# Mutating a nanobody against ComFB

The starting design is a 118-residue nanobody that sits with all three CDR loops against a helical surface of its target, competence protein ComFB from Arcobacteraceae. All structures and binding outcomes here are computer predictions, with nothing measured at the bench.

Target, possibly a single domain of the protein: MNVIEQLEKLLKTEVLIQVNEEIKVIEKFLLKQKDSEDLKVELDYMLDVKKYYEQVLLHIDKKILSEEDAVKILQDLEDMRDDEDDI

Starting nanobody: QVKLEESGGGLVQAGGSLRLSCAASGSLLGFIKVGWFRQAPGKEREFVADIETIDGDTYYADSVKGRFTIYRDNYKNTVYLQMNSLKPEDTAVYYCNAKAPYRRRHYWGQGTQVTVSS

The two are predicted to dock like this:
């Protein structure tokens, strides 16, 4: 499986699922705390993340995402998971 | 490691023009957005403009709309802010900001001073 296919699979089967689940959790908390500025900021960030990865998938579908960029995005996703306590 | 290096600040007369540069140490596509904030003495840091890295959409604060233009050069991994029709009110330290799609991470440059004399 090439790097673009690996990235597409990761985004569809893991990343966007986790992002959507986190958005649902924040929305549930906002029902209890409708005026929380911290939760609104958090939601806005996660919506930006969702849009970013959806646009990456769109570029993969249109065959305009380069392998070099796919490697970089995939590395950042893997580093985020593996290197959270890198000191 | 992400590094953002601003340049292009300086002293300019009202009505003049200036171009700021923000050079990233890696690909711009690794960020959701790259853009500019500014902070004048005694004021809070405020949004100026940004560009979405994947689709290229741009956004501007109302106070700069029509006068400032943000754009990018993917070969140089650099985002530019062209500032025209400058006013004394535009005087501030301008900071480059890159928003990462992970860990709620924002990266900031050190800032570049823009001073507009009347």
């Amino acid at each position: 499986m090439n790097v673009i296919e690996q990235l597409e699979k990761l985004l569809k089967t893991e990343v966007l699922i986790q992002v959507n689940e986190e958005i649902k959790v924040i929305e549930k908390f906002l029902l209890k705390q409708k005026d929380s500025e911290d939760l609104k900021v958090e939601l806005d960030y996660m919506l930006d993340v969702k849009k970013y990865y959806e646009q990456v998938l769109l570029h993969i579908d249109k065959k305009i995402l380069s392998e070099e960029d796919a490697v970089k995005i995939l590395q950042d996703l893997e580093d985020m998971r593996d290197d959270e306590d890198d000191i | 490691q992400v590094k953002l290096e601003e340049s292009g600040g300086g002293l300019v007369q009202a009505g003049g023009s200036l171009r700021l540069s923000c050079a990233a140490s890696g690909s711009l596509l690794g960020f959701i957005k790259v853009g500019w904030f500014r902070q004048a003495p005694g004021k809070e840091r405020e949004f100026v403009a940004d560009i979405e890295t994947i689709d290229g959409d741009t956004y501007y604060a109302d106070s700069v709309k029509g006068r400032f233009t943000i754009y990018r050069d993917n070969y140089k991994n650099t985002v530019y802010l062209q500032m025209n029709s400058l006013k004394p009110e535009d005087t501030a330290v301008y900071y480059c900001n890159a928003k990462a799609p992970y860990r709620r991470r924002h990266y900031w440059g050190q800032g570049t001073q823009v001073t507009v004399s009347s």

Numbering is sequential along each chain and follows no antibody scheme. In CDR1, L29 and I32 flank the target's Y52. In CDR2, I54 rests on the target's Y52, Q55, V56 and H59, while E52 and D55 pair with its K51. CDR3 runs past the target's Y45 toward D76 and M80. Every mutation is in the binder, and each mutant is compared with the template, the best design up to that point.

1. Y102 in CDR3 lies against the target's D76 and M80 and makes a backbone hydrogen bond to Y45. Does Y102D reduce the predicted hold on the target? No, the hold is essentially unaffected, and the template stays. Aspartate keeps the backbone bond and the M80 contact but leaves D76, and the binder's R104 loses its salt bridge to E42. The ring appears dispensable.

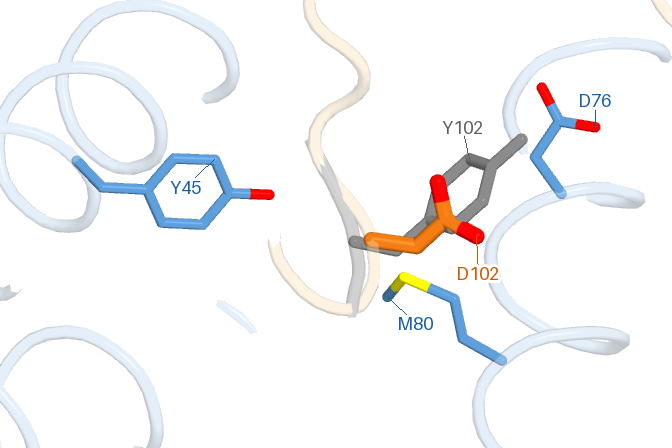
Y102D beside the target's Y45, D76 and M80, with the old side chain gray, the new one orange and target residues blue. Only one of the repeated predictions is pictured each time, with dashes for its possible hydrogen bonds; a bond that most other predictions lack is treated as absent in the text.

2. G30 in CDR1 only grazes the target's Y52 and D76. Is predicted binding up, down or flat after G30T? Up, and this mutant becomes the template. Threonine settles against D76, although the binder's R104 loses its packing with E42. A small side chain probably fills space that glycine leaves empty, and may also steady the loop.

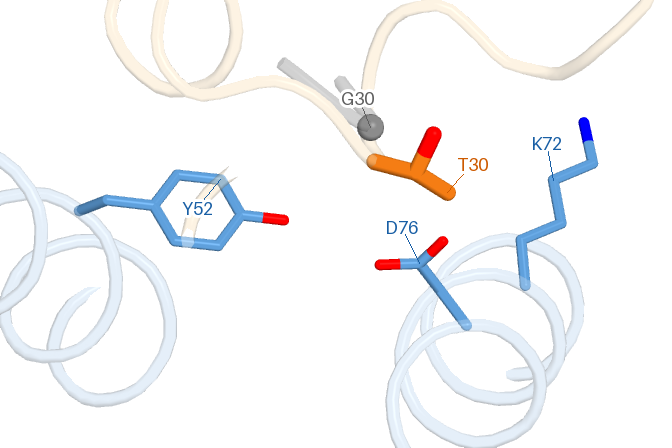
G30T with the target's Y52, K72 and D76.

3. R105 in CDR3 just brushes the target's Y45. What verdict describes the predicted effect of R105K? None. Lysine keeps the charge and the same glancing contact, so there seems little to gain or lose. The template stands.

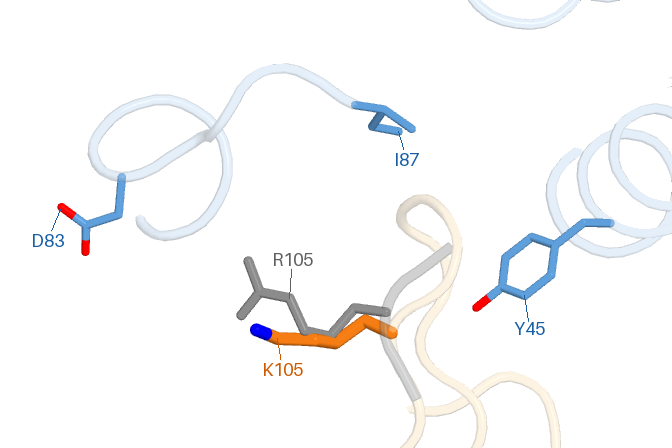
R105K with the target's Y45, D83 and I87.

4. In the template's CDR3, R103 skims the target's Y45 and E84, R105 skims Y45, and Y107 makes no lasting contact. Do R103A, R105S and Y107P together loosen the predicted hold? No, it is about the same, and none is kept. A103 and the binder's P101 gain backbone hydrogen bonds to Y45, while S105 and P107 stay clear of the target. The replaced side chains probably contribute little in this pose, though gains and losses could cancel.

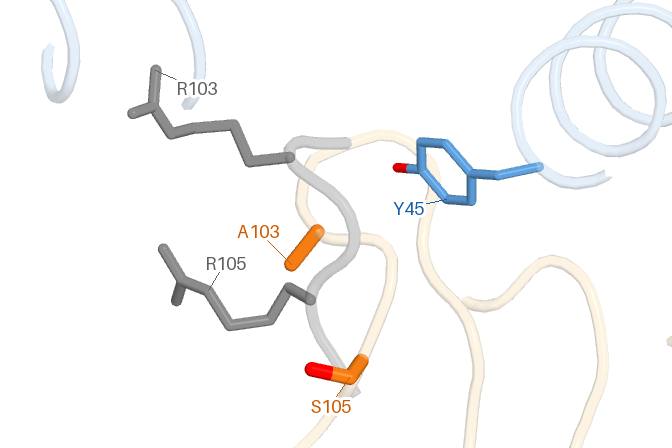
R103A and R105S near the target's Y45, with the old binder laid onto the new pose.

5. T53 in CDR2 grazes the target's Y52. In CDR3, K99 leans on Y45 and forms a salt bridge with D48, and A100 bonds to Y45 through its backbone. Up, down or flat: predicted binding after T53I, K99E and A100S? Up, and all three enter the template. I53 has no stable contact, S100 keeps the backbone bond, and E99 lies against Y45 and D48 despite sharing the latter's charge. The binder's D55 and D57 gain salt bridges to K51 and its P101 meets V49, while R104 leaves Y45. These shifts may outweigh the repulsion, but no single mutation can be credited.

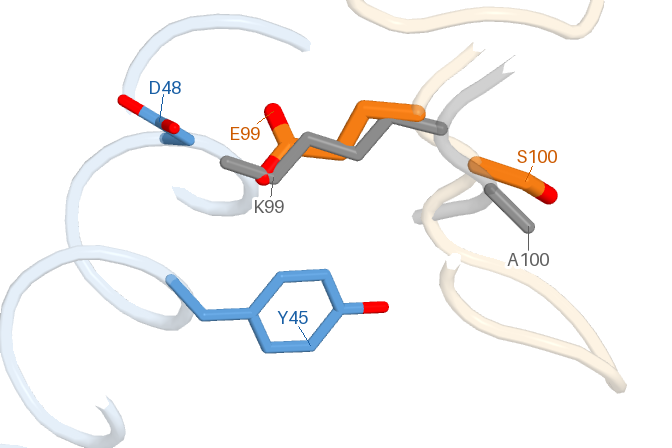
K99E and A100S with the target's Y45 and D48.

6. Y102 now nestles among the target's Y53, D76, L77 and M80. What is the computed consequence of Y102F? None, so tyrosine stays. Phenylalanine gives up Y53 but retains the other contacts, suggesting that the hydroxyl adds little.

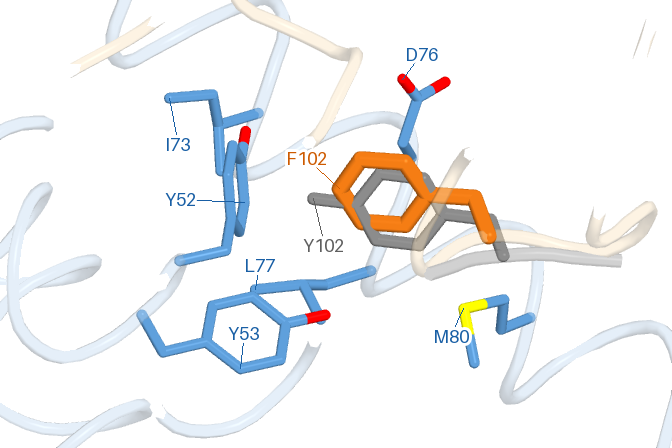
Y102F among the target's Y53, D76, L77 and M80.

7. E52 in CDR2 lies along the target's K51 and forms a salt bridge with it. Does E52I weaken the modelled hold? Yes, greatly, and it is discarded. Isoleucine makes no lasting contact. The binder's D55 also loses K51 and Q55, and I54 slips off the target's Y52, while R104's new contacts with E42 and Y45 fail to compensate. The glutamate's pairing with lysine probably positions the whole of CDR2.

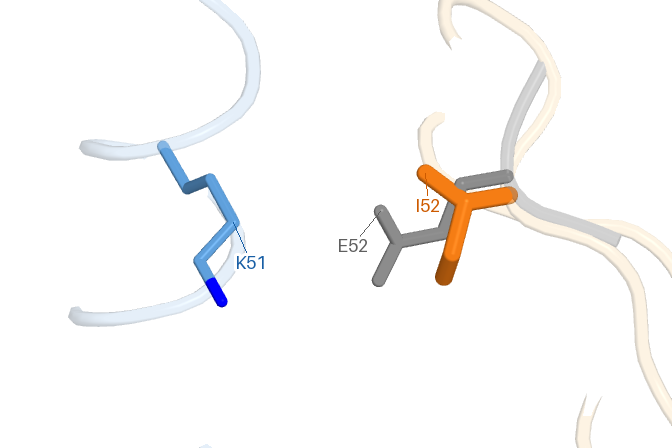
E52I beside the target's K51.

8. I32 in CDR1 touches the target's D48, V49 and Y52, I54 in CDR2 covers Y52, Q55, V56 and H59, and S100 in CDR3 bonds to Y45 through its backbone. Is predicted binding up, down or flat with I32N, I54K and S100R? Far down, and the template stands. The mutant cannot be placed reliably on the target. Polar replacements for the isoleucines plausibly spoil the hydrophobic packing, and arginine may crowd Y45, but their effects cannot be separated.

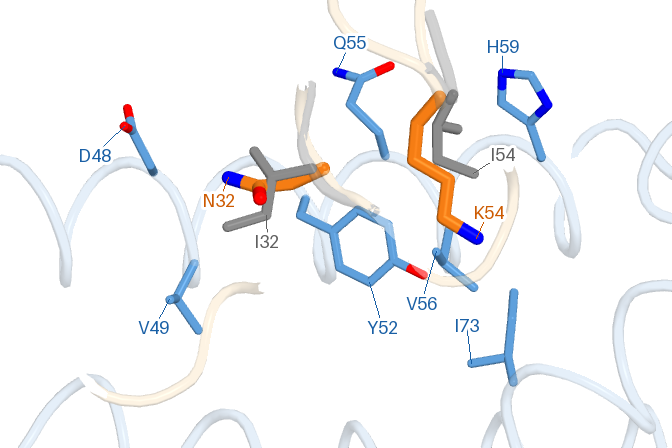
I54K and I32N laid onto the earlier pose, near the target's D48, V49, Y52, Q55, V56 and H59.

9. Y102 still sits against the target's Y53, D76, L77 and M80. Which word sums up the predicted effect of Y102R? Improvement, making this the new template. Arginine forms a salt bridge with D76, keeps touching M80 and bonds to Y45 through its backbone. Its long chain can preserve some packing while carrying a positive charge to an acidic patch. That likely explains the gain, since neither aspartate nor phenylalanine offers such a charge.

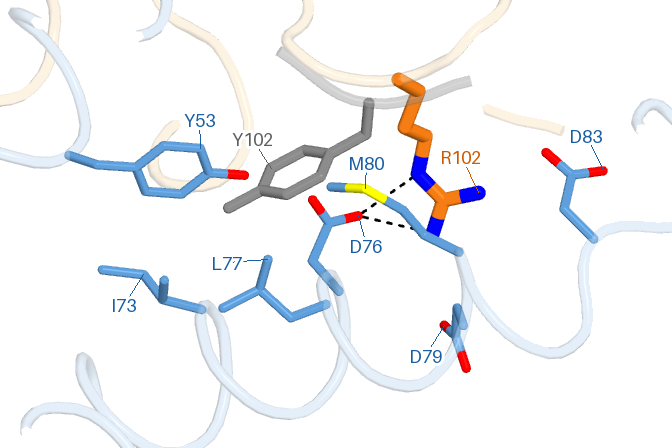
Y102R with the target's Y53, D76, L77, D79, M80 and D83.

10. In this template, R105 forms a salt bridge with the target's E42 and rests on Y45. Does R105K now reduce the predicted hold? No, it hardly changes, and arginine stays. Lysine reproduces both interactions, so either long, positive side chain seems to serve. The binder's D55 loses its bridge to K51 at no evident cost.

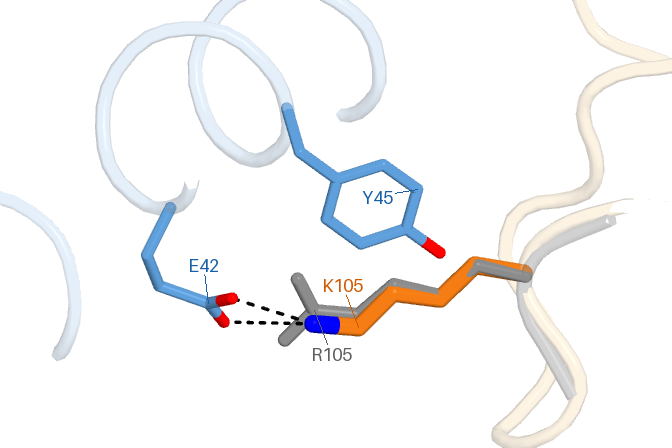
R105K with the target's E42 and Y45.

11. D55 in CDR2 pairs with the target's K51 and touches Q55. Up, down or flat: modelled binding after D55T? Flat, and the template is unchanged. Threonine keeps the Q55 contact without the salt bridge, and the binder's I54 gains a backbone hydrogen bond to H59. This acid seems more expendable than the binder's E52.

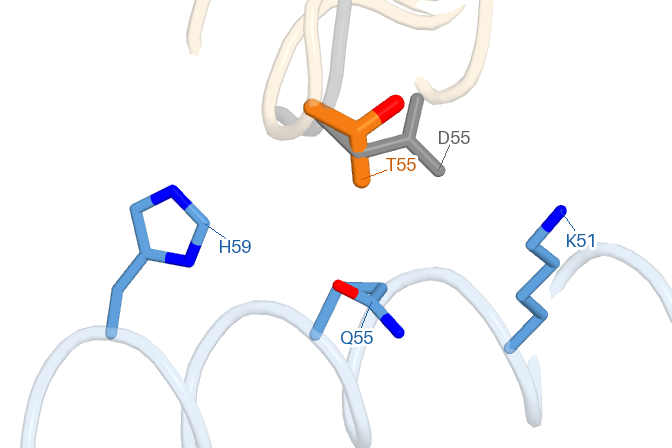
D55T with the target's K51, Q55 and H59.

12. R105 remains paired with the target's E42 and in contact with Y45. What verdict describes the predicted effect of R105L? Decline, so it is dropped. Leucine holds neither partner, and the binder's R104 takes up both without restoring the loss. Since lysine is tolerated, positive charge and reach probably matter here, though they seemed unnecessary in mutant 4, whose template left this position on the margin.

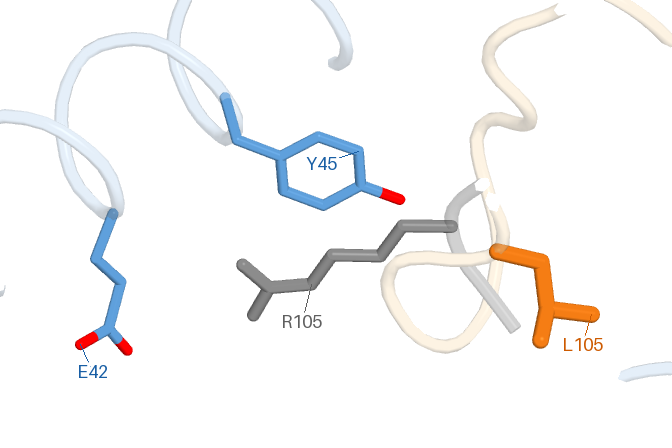
R105L with the target's E42 and Y45.

13. F31 in CDR1 makes only glancing contact with the target's Y52. Does F31I lessen the computed hold? No, it is about level, and phenylalanine stays. Isoleucine is equally peripheral, which probably explains the tolerance. Elsewhere in the binder, I54 gains a backbone bond to H59, R102 reaches D79 and D83, and P101 leaves Y52, with no net benefit.

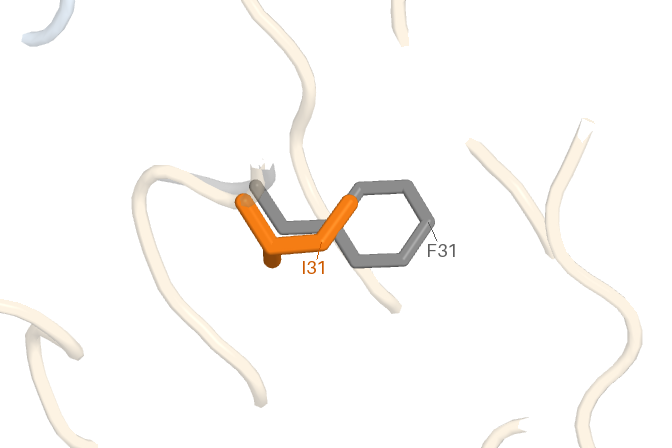
F31I, with no target residue near enough to be drawn.

14. L29 in CDR1 touches the target's D69 and bonds to Y52 through its backbone. In CDR2, I54 covers Y52, Q55, V56 and H59, and D55 meets K51 and Q55. Is predicted binding up, down or flat after L29M, I54D and D55Y? Sharply down, and none is kept. No trustworthy pose emerges. Placing a charge on a largely hydrophobic patch makes I54D a suspect, echoing I54K, but neither is tested alone.

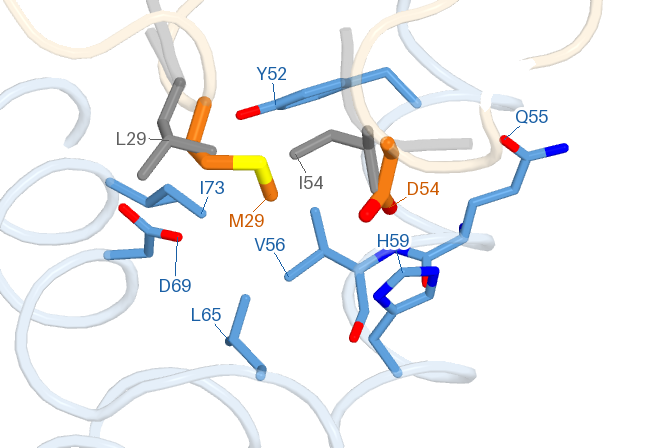
I54D and L29M with the target's Y52, Q55, V56, H59 and D69.

15. R103 in CDR3 now rests against the target's D85. What is the predicted consequence of R103H? None, and the template stays. Histidine makes no persistent contact, while the binder's R102 packs closer to D76 and its D55 loses the K51 bridge. As with alanine earlier, position 103 appears to contribute little.

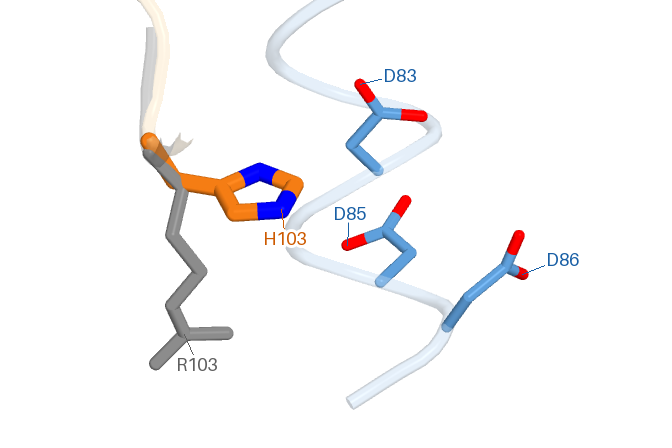
R103H near the target's D83, D85 and D86.

16. In CDR3, S100 bonds to the target's Y45 through its backbone, P101 fits against V49, Y52 and Y53, and R105 engages E42 and Y45. Do S100M, P101R and R105N reduce the predicted hold? Yes, severely, and the template stays. The mutant finds no dependable placement. Arginine may fit poorly in proline's hydrophobic niche, methionine adds bulk, and asparagine cannot form a salt bridge, so any of them could contribute.

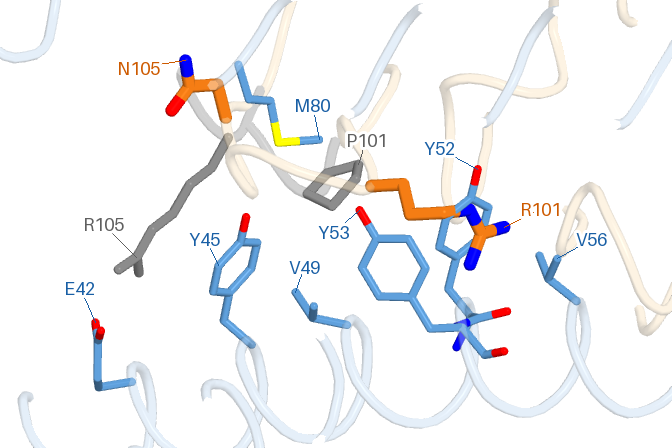
P101R and R105N laid onto the earlier pose, near the target's E42, Y45, V49, Y52 and Y53.

The best design overall is mutant 9, carrying G30T, T53I, K99E, A100S and Y102R. Its interface is modelled with confidence, and its predicted binding is far better than that of the start.

Final nanobody: QVKLEESGGGLVQAGGSLRLSCAASGSLLTFIKVGWFRQAPGKEREFVADIEIIDGDTYYADSVKGRFTIYRDNYKNTVYLQMNSLKPEDTAVYYCNAESPRRRRHYWGQGTQVTVSS

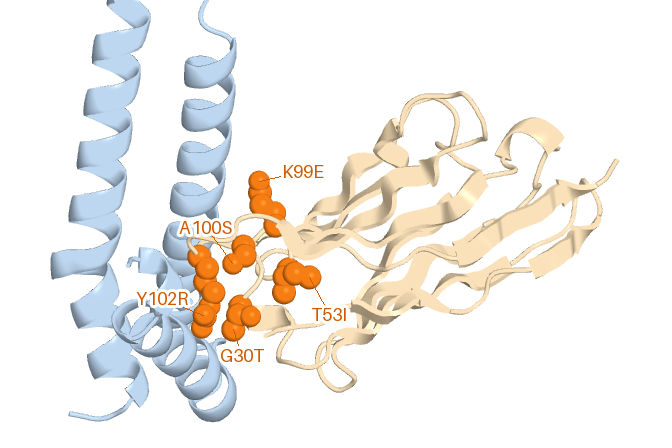
The final complex, with the target pale blue, the binder pale orange and the side chains that differ from the start as orange spheres.

Against this target, the predictions favor a hydrophobic center bordered by complementary charges. The binder's I32, I54 and P101 cover the surface around the target's V49, Y52, Y53 and V56, while the CDR3 backbone at 100 and 102 bonds to Y45. Around that center, the binder does best with glutamate at 52 for the target's K51, threonine at 30 and arginine at 102 for D76, and arginine or lysine at 105 for E42. I53, E99 and S100 are supported only as a set, while positions 31, 55 and 103 tolerate the single swaps tried.

The predictions argue most directly against replacing the charges at binder positions 52 and 105 with hydrophobic side chains. They also discourage polar or charged residues at 32, 54 and 101 and bulky ones at 100, though that evidence comes only from combined mutations.